Student: The target is a helix-turn-helix transcriptional regulator from Eubacteriales, possibly just one domain of it.

Target sequence: MDELQPFITLEKTVHIFRLLAENMNYFPDYDKDTEDTLALTTMIGYVQKNYPHKIMLKDISSSGNCCKTKCTSLFQKYLNTSPMVYLNRYRLEKSVFLLQNTTMSVTEIAYTCGFSNSSYFCELFHKYYNTTPGKFRSSNR

Starting minibinder: SKINRLINKIKVYEKPLGIDLKEVLEEALEKKGGNEEDLEEVVERRLKERKGMPLTEEDKKESKEMIRLIFELRKEIEKKLAAA

Here is the predicted structure of the unmutated complex.
């Protein structure tokens, strides 16, 4: 009995995670929470595809077929952030790849990632990574 | 249902974290049968590899919440299986 307990537990865990993996793209029941998470996922995808360009809140909300207020509430409810803060976090993440893998100037990277000025980019980079873009590149060459 | 709500909440994290949940779950199962520690290790490793930097506090918060939801989902599925 006790010797079989780890195998039964492991088998159940494998079964549950396999069902989860197989059903990640399936939507069997449609309710309000399902509509909301689909809209949010669509808006996240819009940000990730369009981040290098100018994006206004209305562009994000329209991509999810919802108003600005609904868009903001969904980002707050599920991700505890605002849509525009999420956009800038995503842009920063993309800047890390460019800092590590190119010789582009910090200014060129800022504009390539969609920031409207490099001073704000550097300030935000410091906020999230506790270093400057230039210092980061020098330390991680 | 609660199970569907949990699935939808978990899937919200795929794009922000840049992970494929199926691949992560399968890798964690290969290690030690997918316990919480194994799943956390896999998620953090993939995030570090993708970012090329240590995880931010936001990254850690988001990954921990996703993992918490996955194990909450496990509990709900186990309840349904026991009731059947």
């Amino acid at each position: 009995m006790d010797e079989l307990q780890p195998f039964i537990t492991l088998e159940k865990t494998v079964h549950i995670f396999r069902l989860l993996a197989e059903n990640m793209n399936y939507f069997p029941d449609y309710d309000k929470d399902t509509e909301d998470t689909l809209a949010l996922t669509t808006m996240i995808g819009y940000v990730q595809k369009n981040y290098p360009h100018k994006i206004m809140l209305k562009d994000i909300s329209s991509s999810g077929n919802c108003c600005k207020t609904k868009c903001t509430s969904l980002f707050q409810k599920y991700l505890n952030t605002s849509p525009m803060v999420y956009l800038n976090r995503y842009r920063l993440e993309k800047s890390v790849f460019l800092l590590q893998n190119t010789t582009m100037s910090v200014t060129e990277i800022a504009y390539t990632c969609g920031f409207s000025n490099s001073s704000y980019f550097c300030e935000l980079f410091h906020k999230y990574y506790n270093t400057t873009p230039g210092k980061f590149r020098s330390s991680n060459r | 249902s609660k199970i569907n709500r949990l699935i939808n909440k978990i899937k919200v994290y795929e794009k922000p974290l840049g992970i494929d949940l199926k691949e992560v779950l399968e890798e964690a199962l290969e290690k030690k049968g997918g316990n919480e520690e194994d799943l956390e290790e896999v998620v953090e490793r993939r995030l570090k590899e993708r970012k090329g930097m240590p995880l931010t506090e936001e990254d850690k918060k988001e990954s921990k919440e996703m993992i918490r939801l996955i194990f909450e989902l496990r509990k709900e599925i186990e309840k349904k299986l026991a009731a059947a």

Tutor: The structures and effects we discuss come from a prediction model and may not reflect real binding.

Student: The binder's Arg74, in helix 4, hydrogen-bonds to target Thr13 and rests against Ile16. Would R74F likely compromise its hold?

Tutor: Unlikely; the predicted hold stays about the same. Phe74 finds no steady partner, and a few contacts from the binder's helix 1 lapse, so the arginine's hydrogen bond seems dispensable. The starting design remains the incumbent.

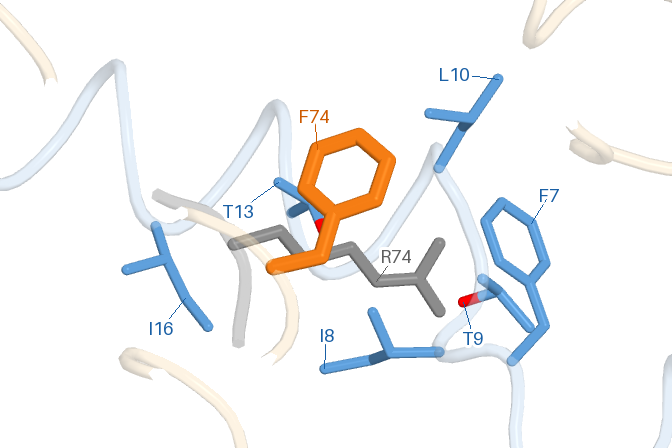
R74F near target Thr13 and Ile16, with the old side chain gray, the new one orange and target residues blue. Each close-up shows one of several predicted models, with close polar atoms joined by dashes; the description keeps to bonds found in a majority of the models.

Student: Binder Lys15, in helix 1, lies against target Thr41, Ile44 and Gly45, with a backbone hydrogen bond to Gln48. Is K15E better or worse?

Tutor: Worse; predicted binding drops, and the binder cannot be placed reliably, so any explanation is inference. Glutamate may cover that patch less well than lysine's long hydrocarbon stem.

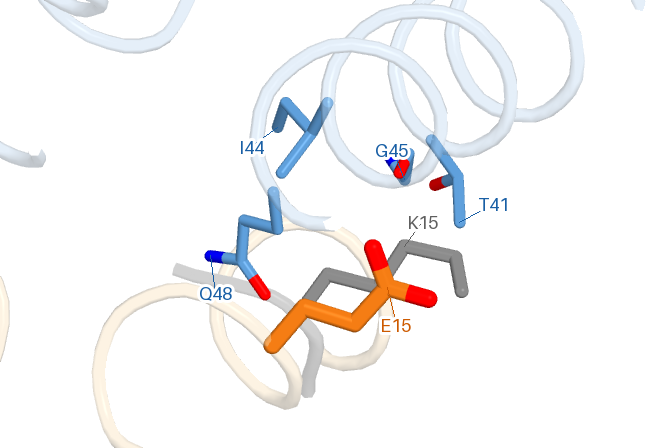
K15E with target Thr41, Ile44, Gly45 and Gln48.

Student: Binder Asp59, in helix 4, sits near the target's similarly charged Glu93. How does D59R alter the interaction?

Tutor: The modelled interaction is diminished, and the pose becomes uncertain. Reversing the charge looks helpful, but target Arg89 is also nearby and could repel an arginine.

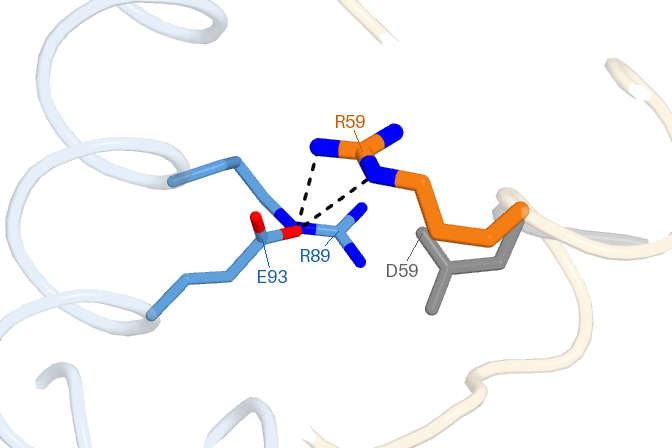
D59R with target Arg89 and Glu93.

Student: Binder Lys9, in helix 1, touches target Tyr78, and Leu21, in helix 2, touches target Met24. Would K9W/L21M loosen the hold?

Tutor: Yes, it likely would, and no dependable arrangement emerges. Tryptophan trades a flexible cation for a bulky ring, while methionine changes the hydrophobic shape. Either could be responsible.

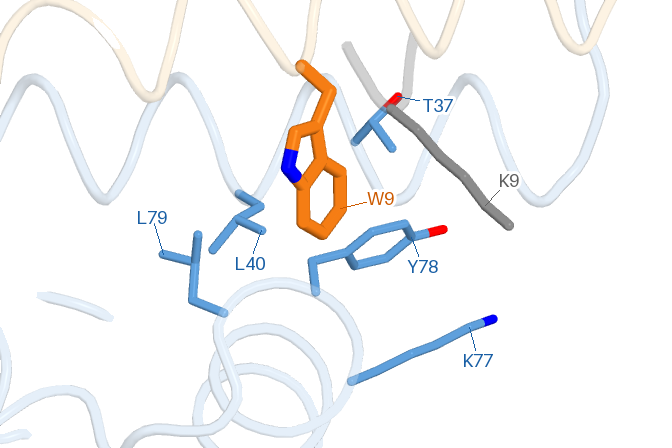
K9W, overlaid on the earlier design's pose, with target Lys77, Tyr78 and Leu79.

Student: Binder Asn8 hydrogen-bonds to target Thr34 and touches Thr37, while binder Leu29 meets target Val14 and Phe17. Is N8D/L29N worth ordering over the incumbent?

Tutor: No; binding is expected to drop, and the docking is unclear. Aspartate lacks asparagine's hydrogen-bond donor, and Asn29 brings a polar group to a greasy patch, but their effects cannot be separated.

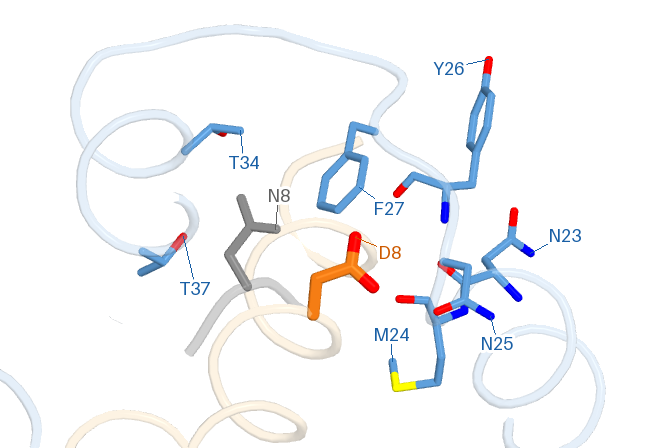
N8D, overlaid on the earlier design's pose, with target Met24, Thr34 and Thr37.

Student: Binder Glu58, in helix 4, leans on target Arg89 and Tyr128. What does E58K do to the interaction?

Tutor: It diminishes the predicted interaction and leaves no trustworthy pose. A positive charge beside Arg89 is a plausible cause.

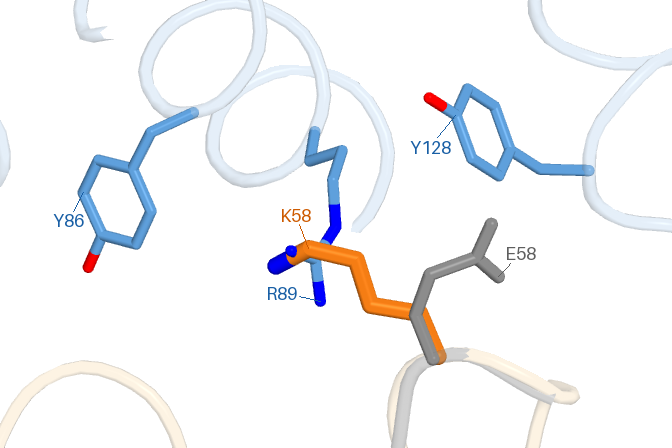
E58K, overlaid on the earlier design's pose, with target Arg89 and Tyr128.

Student: Further along helix 4, binder Ile70 contacts target Phe17. Would I70A compromise the hold?

Tutor: Yes, probably, and the model no longer settles on a placement. Alanine may leave a hollow beside the aromatic ring or within the binder itself.

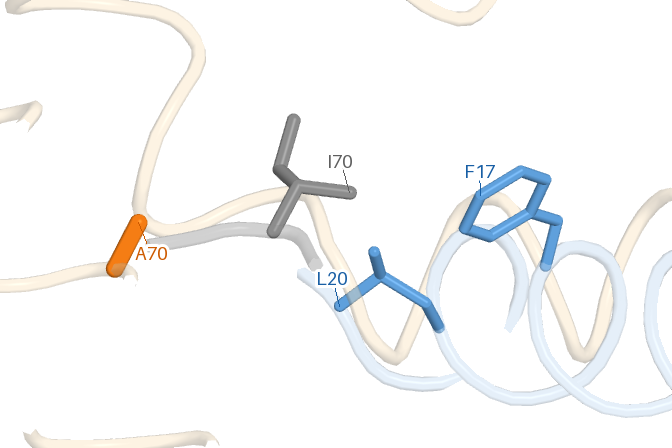
I70A, overlaid on the earlier design's pose, with target Phe17 and Leu20.

Student: Then take I70F, at that same contact with Phe17. Better or worse than the incumbent?

Tutor: Worse in the prediction, again with an uncertain pose. Since smaller and larger side chains both lose, isoleucine's particular shape seems to matter.

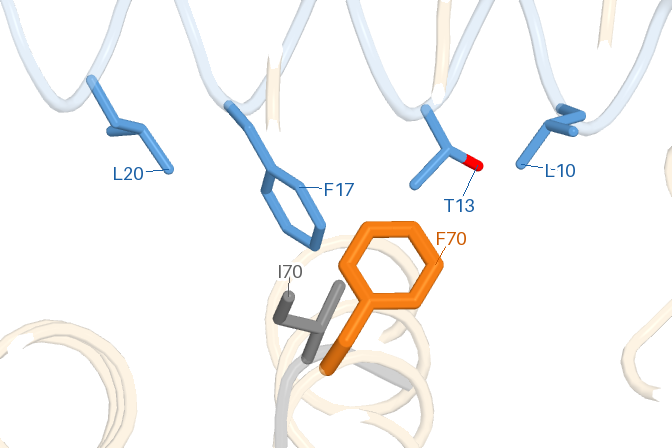
I70F with target Thr13, Phe17 and Leu20.

Student: Binder Ser1 only grazes target Asp29 and Asp31, while Lys51, in helix 3, forms a salt bridge with target Glu93. How does S1E/K51N change things?

Tutor: The computed interaction weakens, without a clear binding geometry. Asparagine cannot keep the salt bridge, and Glu1 adds negative charge near aspartates. Both could contribute.

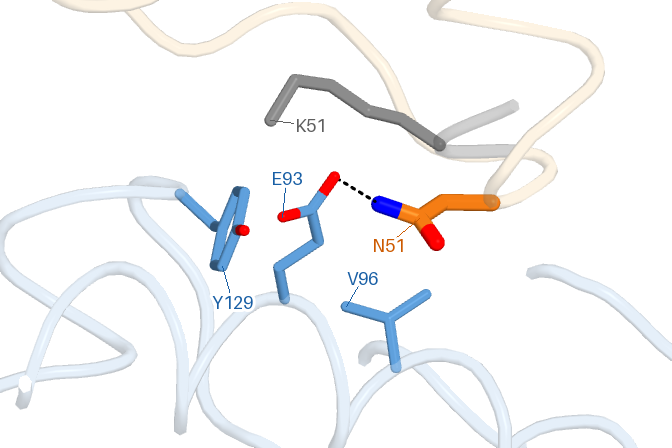
K51N with target Glu93, Val96 and Tyr129.

Student: Would S1M/K15W compromise the hold? It replaces that peripheral serine and the lysine lying across target Thr41, Ile44 and Gly45.

Tutor: Yes, that is the expectation, and the binder's position is in doubt. Together with K15E, this hints that position 15 prefers a slender, positive side chain, though Met1 may share the blame.

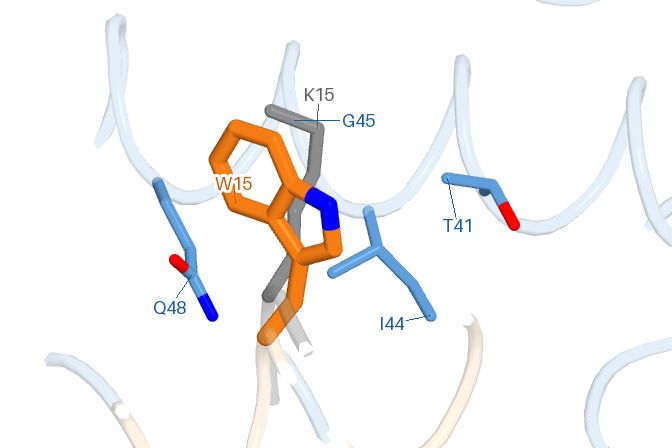
K15W with target Thr41, Ile44, Gly45 and Gln48.

Student: Binder Ile77, in helix 4, rests on target Ile16. Should I order I77T instead of the incumbent?

Tutor: Predicted binding drops, so no, and there is no reliable pose to inspect. Threonine keeps the branching but is smaller and carries a hydroxyl, probably a poor match for this hydrocarbon surface.

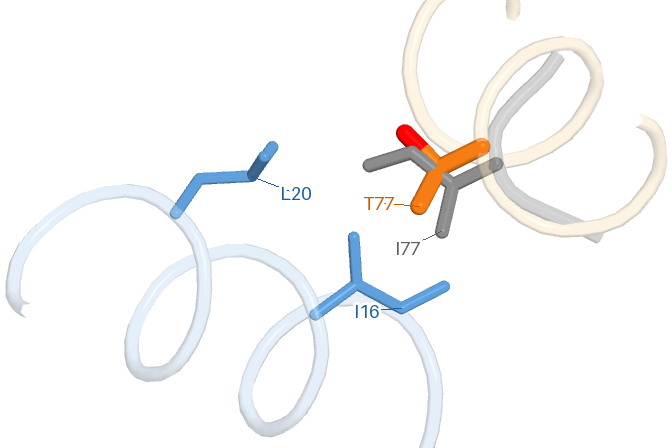
I77T with target Ile16 and Leu20.

Student: In helix 1, binder Asn4 touches target Pro28 and hydrogen-bonds to Asp29. Binder Tyr13 lies on target Leu79 and hydrogen-bonds to the backbone of Tyr78. What is the effect of N4H/Y13N?

Tutor: The modelled interaction is diminished and its geometry unresolved. Asn13 probably cannot match tyrosine's reach or coverage, but His4 may also disturb its own contacts.

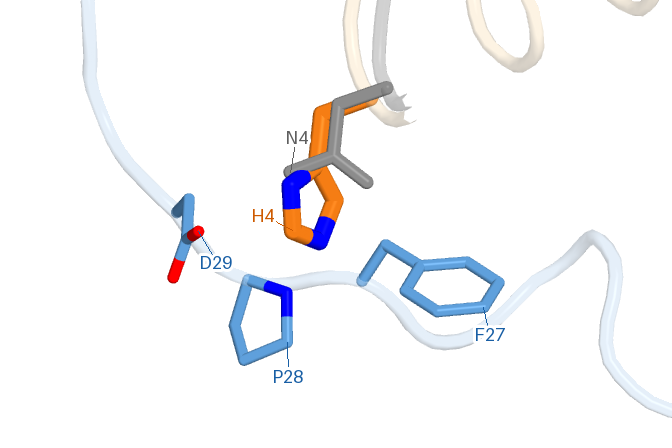
N4H with target Phe27, Pro28 and Asp29.

Student: Back to binder Lys9, against target Tyr78. Would K9R likely compromise the hold?

Tutor: Unlikely; the predicted hold tightens greatly, and this variant becomes the incumbent. Arg9 still lies on Tyr78. Elsewhere, binder Ile7 gains target Leu20, while binder Pro16 loses Tyr86 and Arg74 loses Ile16. Arginine's flat, charged tip may suit the aromatic ring better, though the contacts alone do not explain so large a gain.

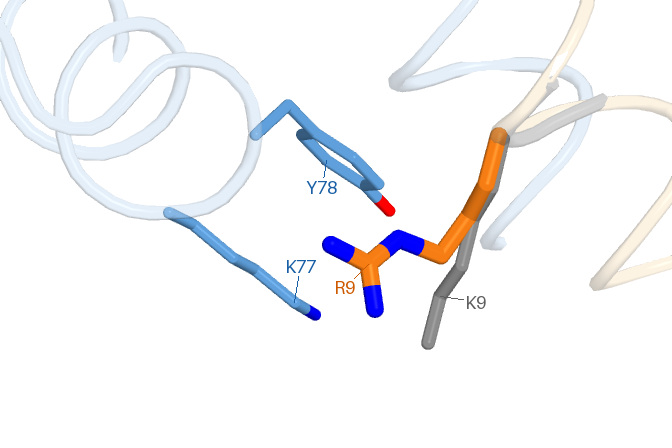
K9R with target Lys77 and Tyr78.

Student: In this incumbent, binder Lys51 both presses against target Glu93 and forms a salt bridge with it. Is K51Y better or worse?

Tutor: Far worse; predicted binding falls sharply and the placement becomes unreliable. Both variants that remove this lysine lose, and here it is the only mutation, which suggests the charge pairing matters.

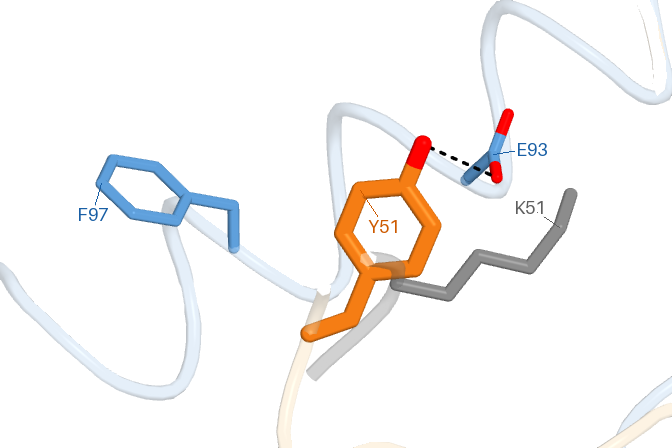
K51Y with target Glu93 and Phe97.

Student: Binder Pro16, at the end of helix 1, touches target Ile44 and Leu79, and Arg74 now touches Thr13. How does P16F/R74F alter the interaction?

Tutor: The predicted interaction is greatly enhanced, making this the incumbent, with Arg9 retained. Phe16 keeps proline's partners and adds target Thr81 and Tyr86, while Phe74 rests on Thr13. Binder Thr56 gains target Tyr128, although binder Lys22, Gly52 and Ile70 lose contacts.

The ring at position 16 plausibly fills a largely hydrophobic site better. R74F alone was about neutral in the starting design, but P16F has not been isolated, so the gain belongs to the pair.

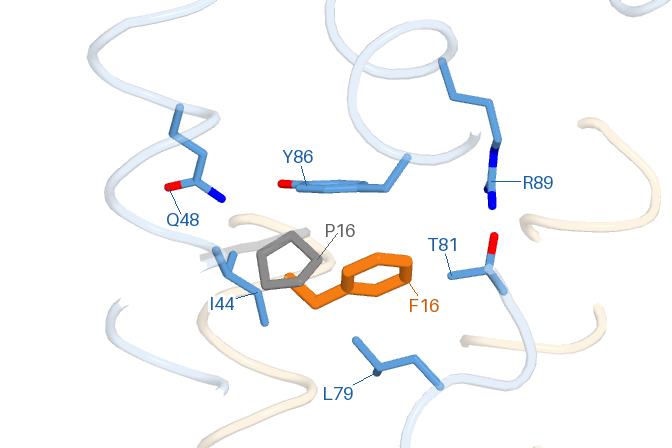
P16F with target Ile44, Leu79, Thr81 and Tyr86.

Student: With binder Phe16 in that site and Phe74 on target Thr13, would F16W/F74H compromise the hold?

Tutor: Yes, likely so. Trp16 keeps the same partners and also reaches target Phe75, and His74 touches both Thr13 and Ile16, while binder Thr56 loses Tyr128. More contacts need not mean a better fit: tryptophan may crowd the site, or histidine may be too polar.

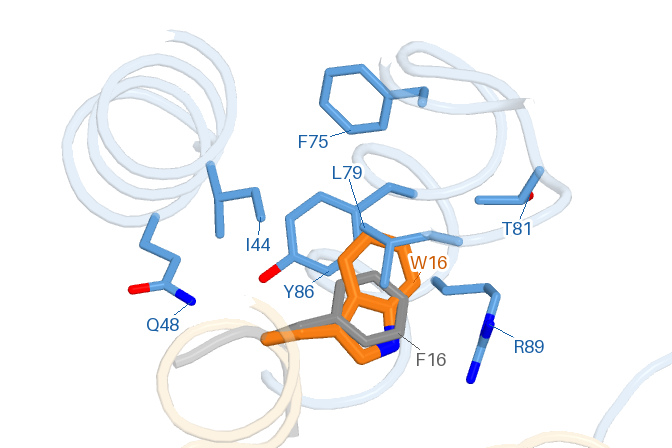
F16W with target Ile44, Phe75, Leu79, Thr81 and Tyr86.

Student: Binder Arg5 sits against target Asp33, and Phe16 against Ile44, Leu79, Thr81 and Tyr86. Would you order R5K/F16R over the incumbent?

Tutor: No; binding is predicted to be far worse. Lys5 still meets Asp33. Arg16 forms a salt bridge with target Glu93, but gives up Ile44 and Thr81 and approaches the positive Arg89. Binder Asp59 ends up near Glu93, and Thr56 loses Tyr128. Lost hydrophobic packing and repulsion may outweigh the new bridge, although R5K could contribute.

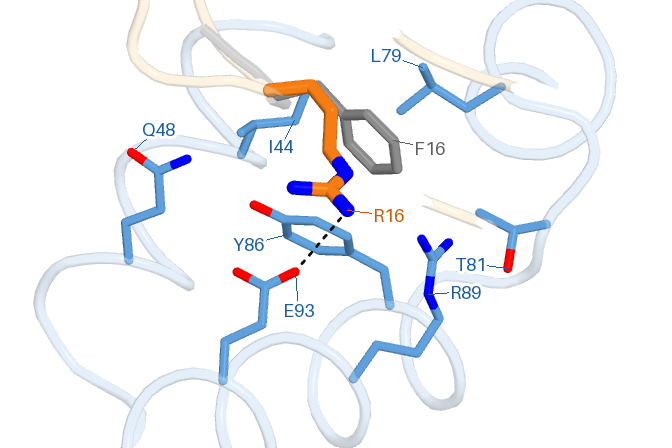
F16R with target Ile44, Leu79, Tyr86, Arg89 and Glu93.

Student: Binder Leu21, in helix 2, now contacts target Phe17. What does L21V do to the interaction?

Tutor: It leaves the computed interaction essentially unaltered, so the incumbent stays. Val21 has no lasting target contact, while binder Gly52 regains a backbone hydrogen bond to target Gln100 and Phe74 picks up target Phe7. Leucine's contact may be minor, or those gains may offset its loss.

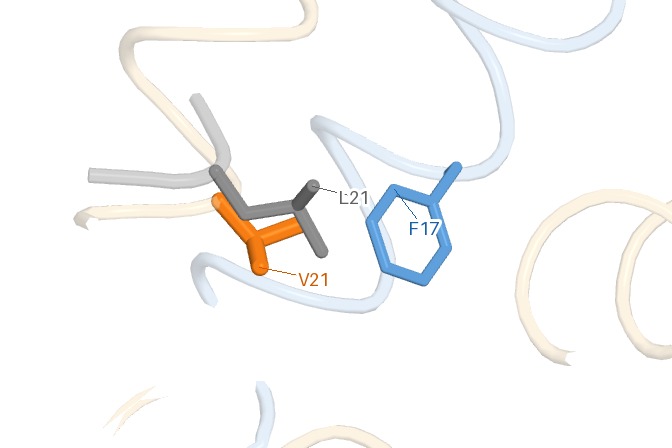
L21V with target Phe17.

Student: Which design comes out best overall?

Tutor: The one carrying K9R/P16F/R74F. It is predicted to bind far better than the starting design, and its interface is modelled with confidence.

Final sequence: SKINRLINRIKVYEKFLGIDLKEVLEEALEKKGGNEEDLEEVVERRLKERKGMPLTEEDKKESKEMIRLIFELFKEIEKKLAAA

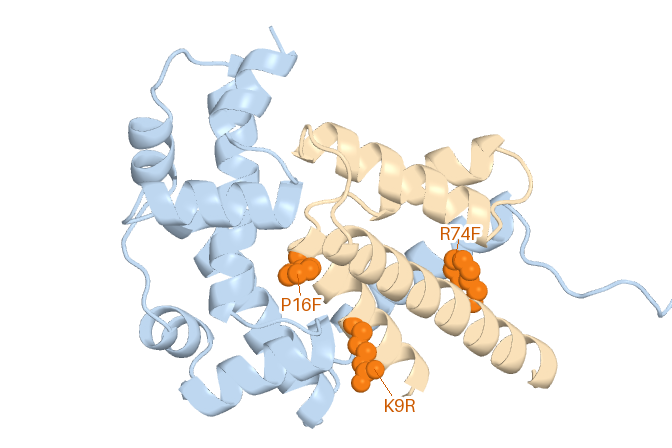
The final complex, with the target pale blue, the binder pale orange and side chains that differ from the start as orange spheres.

Student: So what does this target want from a binder?

Tutor: Along the binder's helix 1, the predictions favor arginine at position 9 against target Tyr78, and phenylalanine at 16 among target Ile44, Leu79, Thr81 and Tyr86. They also favor keeping Lys15 across target Thr41 and Ile44 and, less certainly, the hydrogen bonds of binder Asn8 and Tyr13.

Around target Arg89 and Glu93, they favor complementary charge. Binder Arg50 and Lys51 pair with Glu93, while binder Glu58, Asp59 and Glu62 face Arg89.

The target's first helix, including Val14, Ile16, Phe17 and Leu20, appears to want hydrophobic partners such as binder Leu25, Leu29, Leu73 and Ile77. Isoleucine is also preferred at 70, although it no longer contacts the target in the final model. Positions 21 and 74 tolerate some change.

The predictions argue against positive charge near Arg89, removing Lys51, and polar side chains on the hydrophobic patches. They also caution against extra bulk, since every variant that introduces tryptophan fares worse, though always alongside another mutation.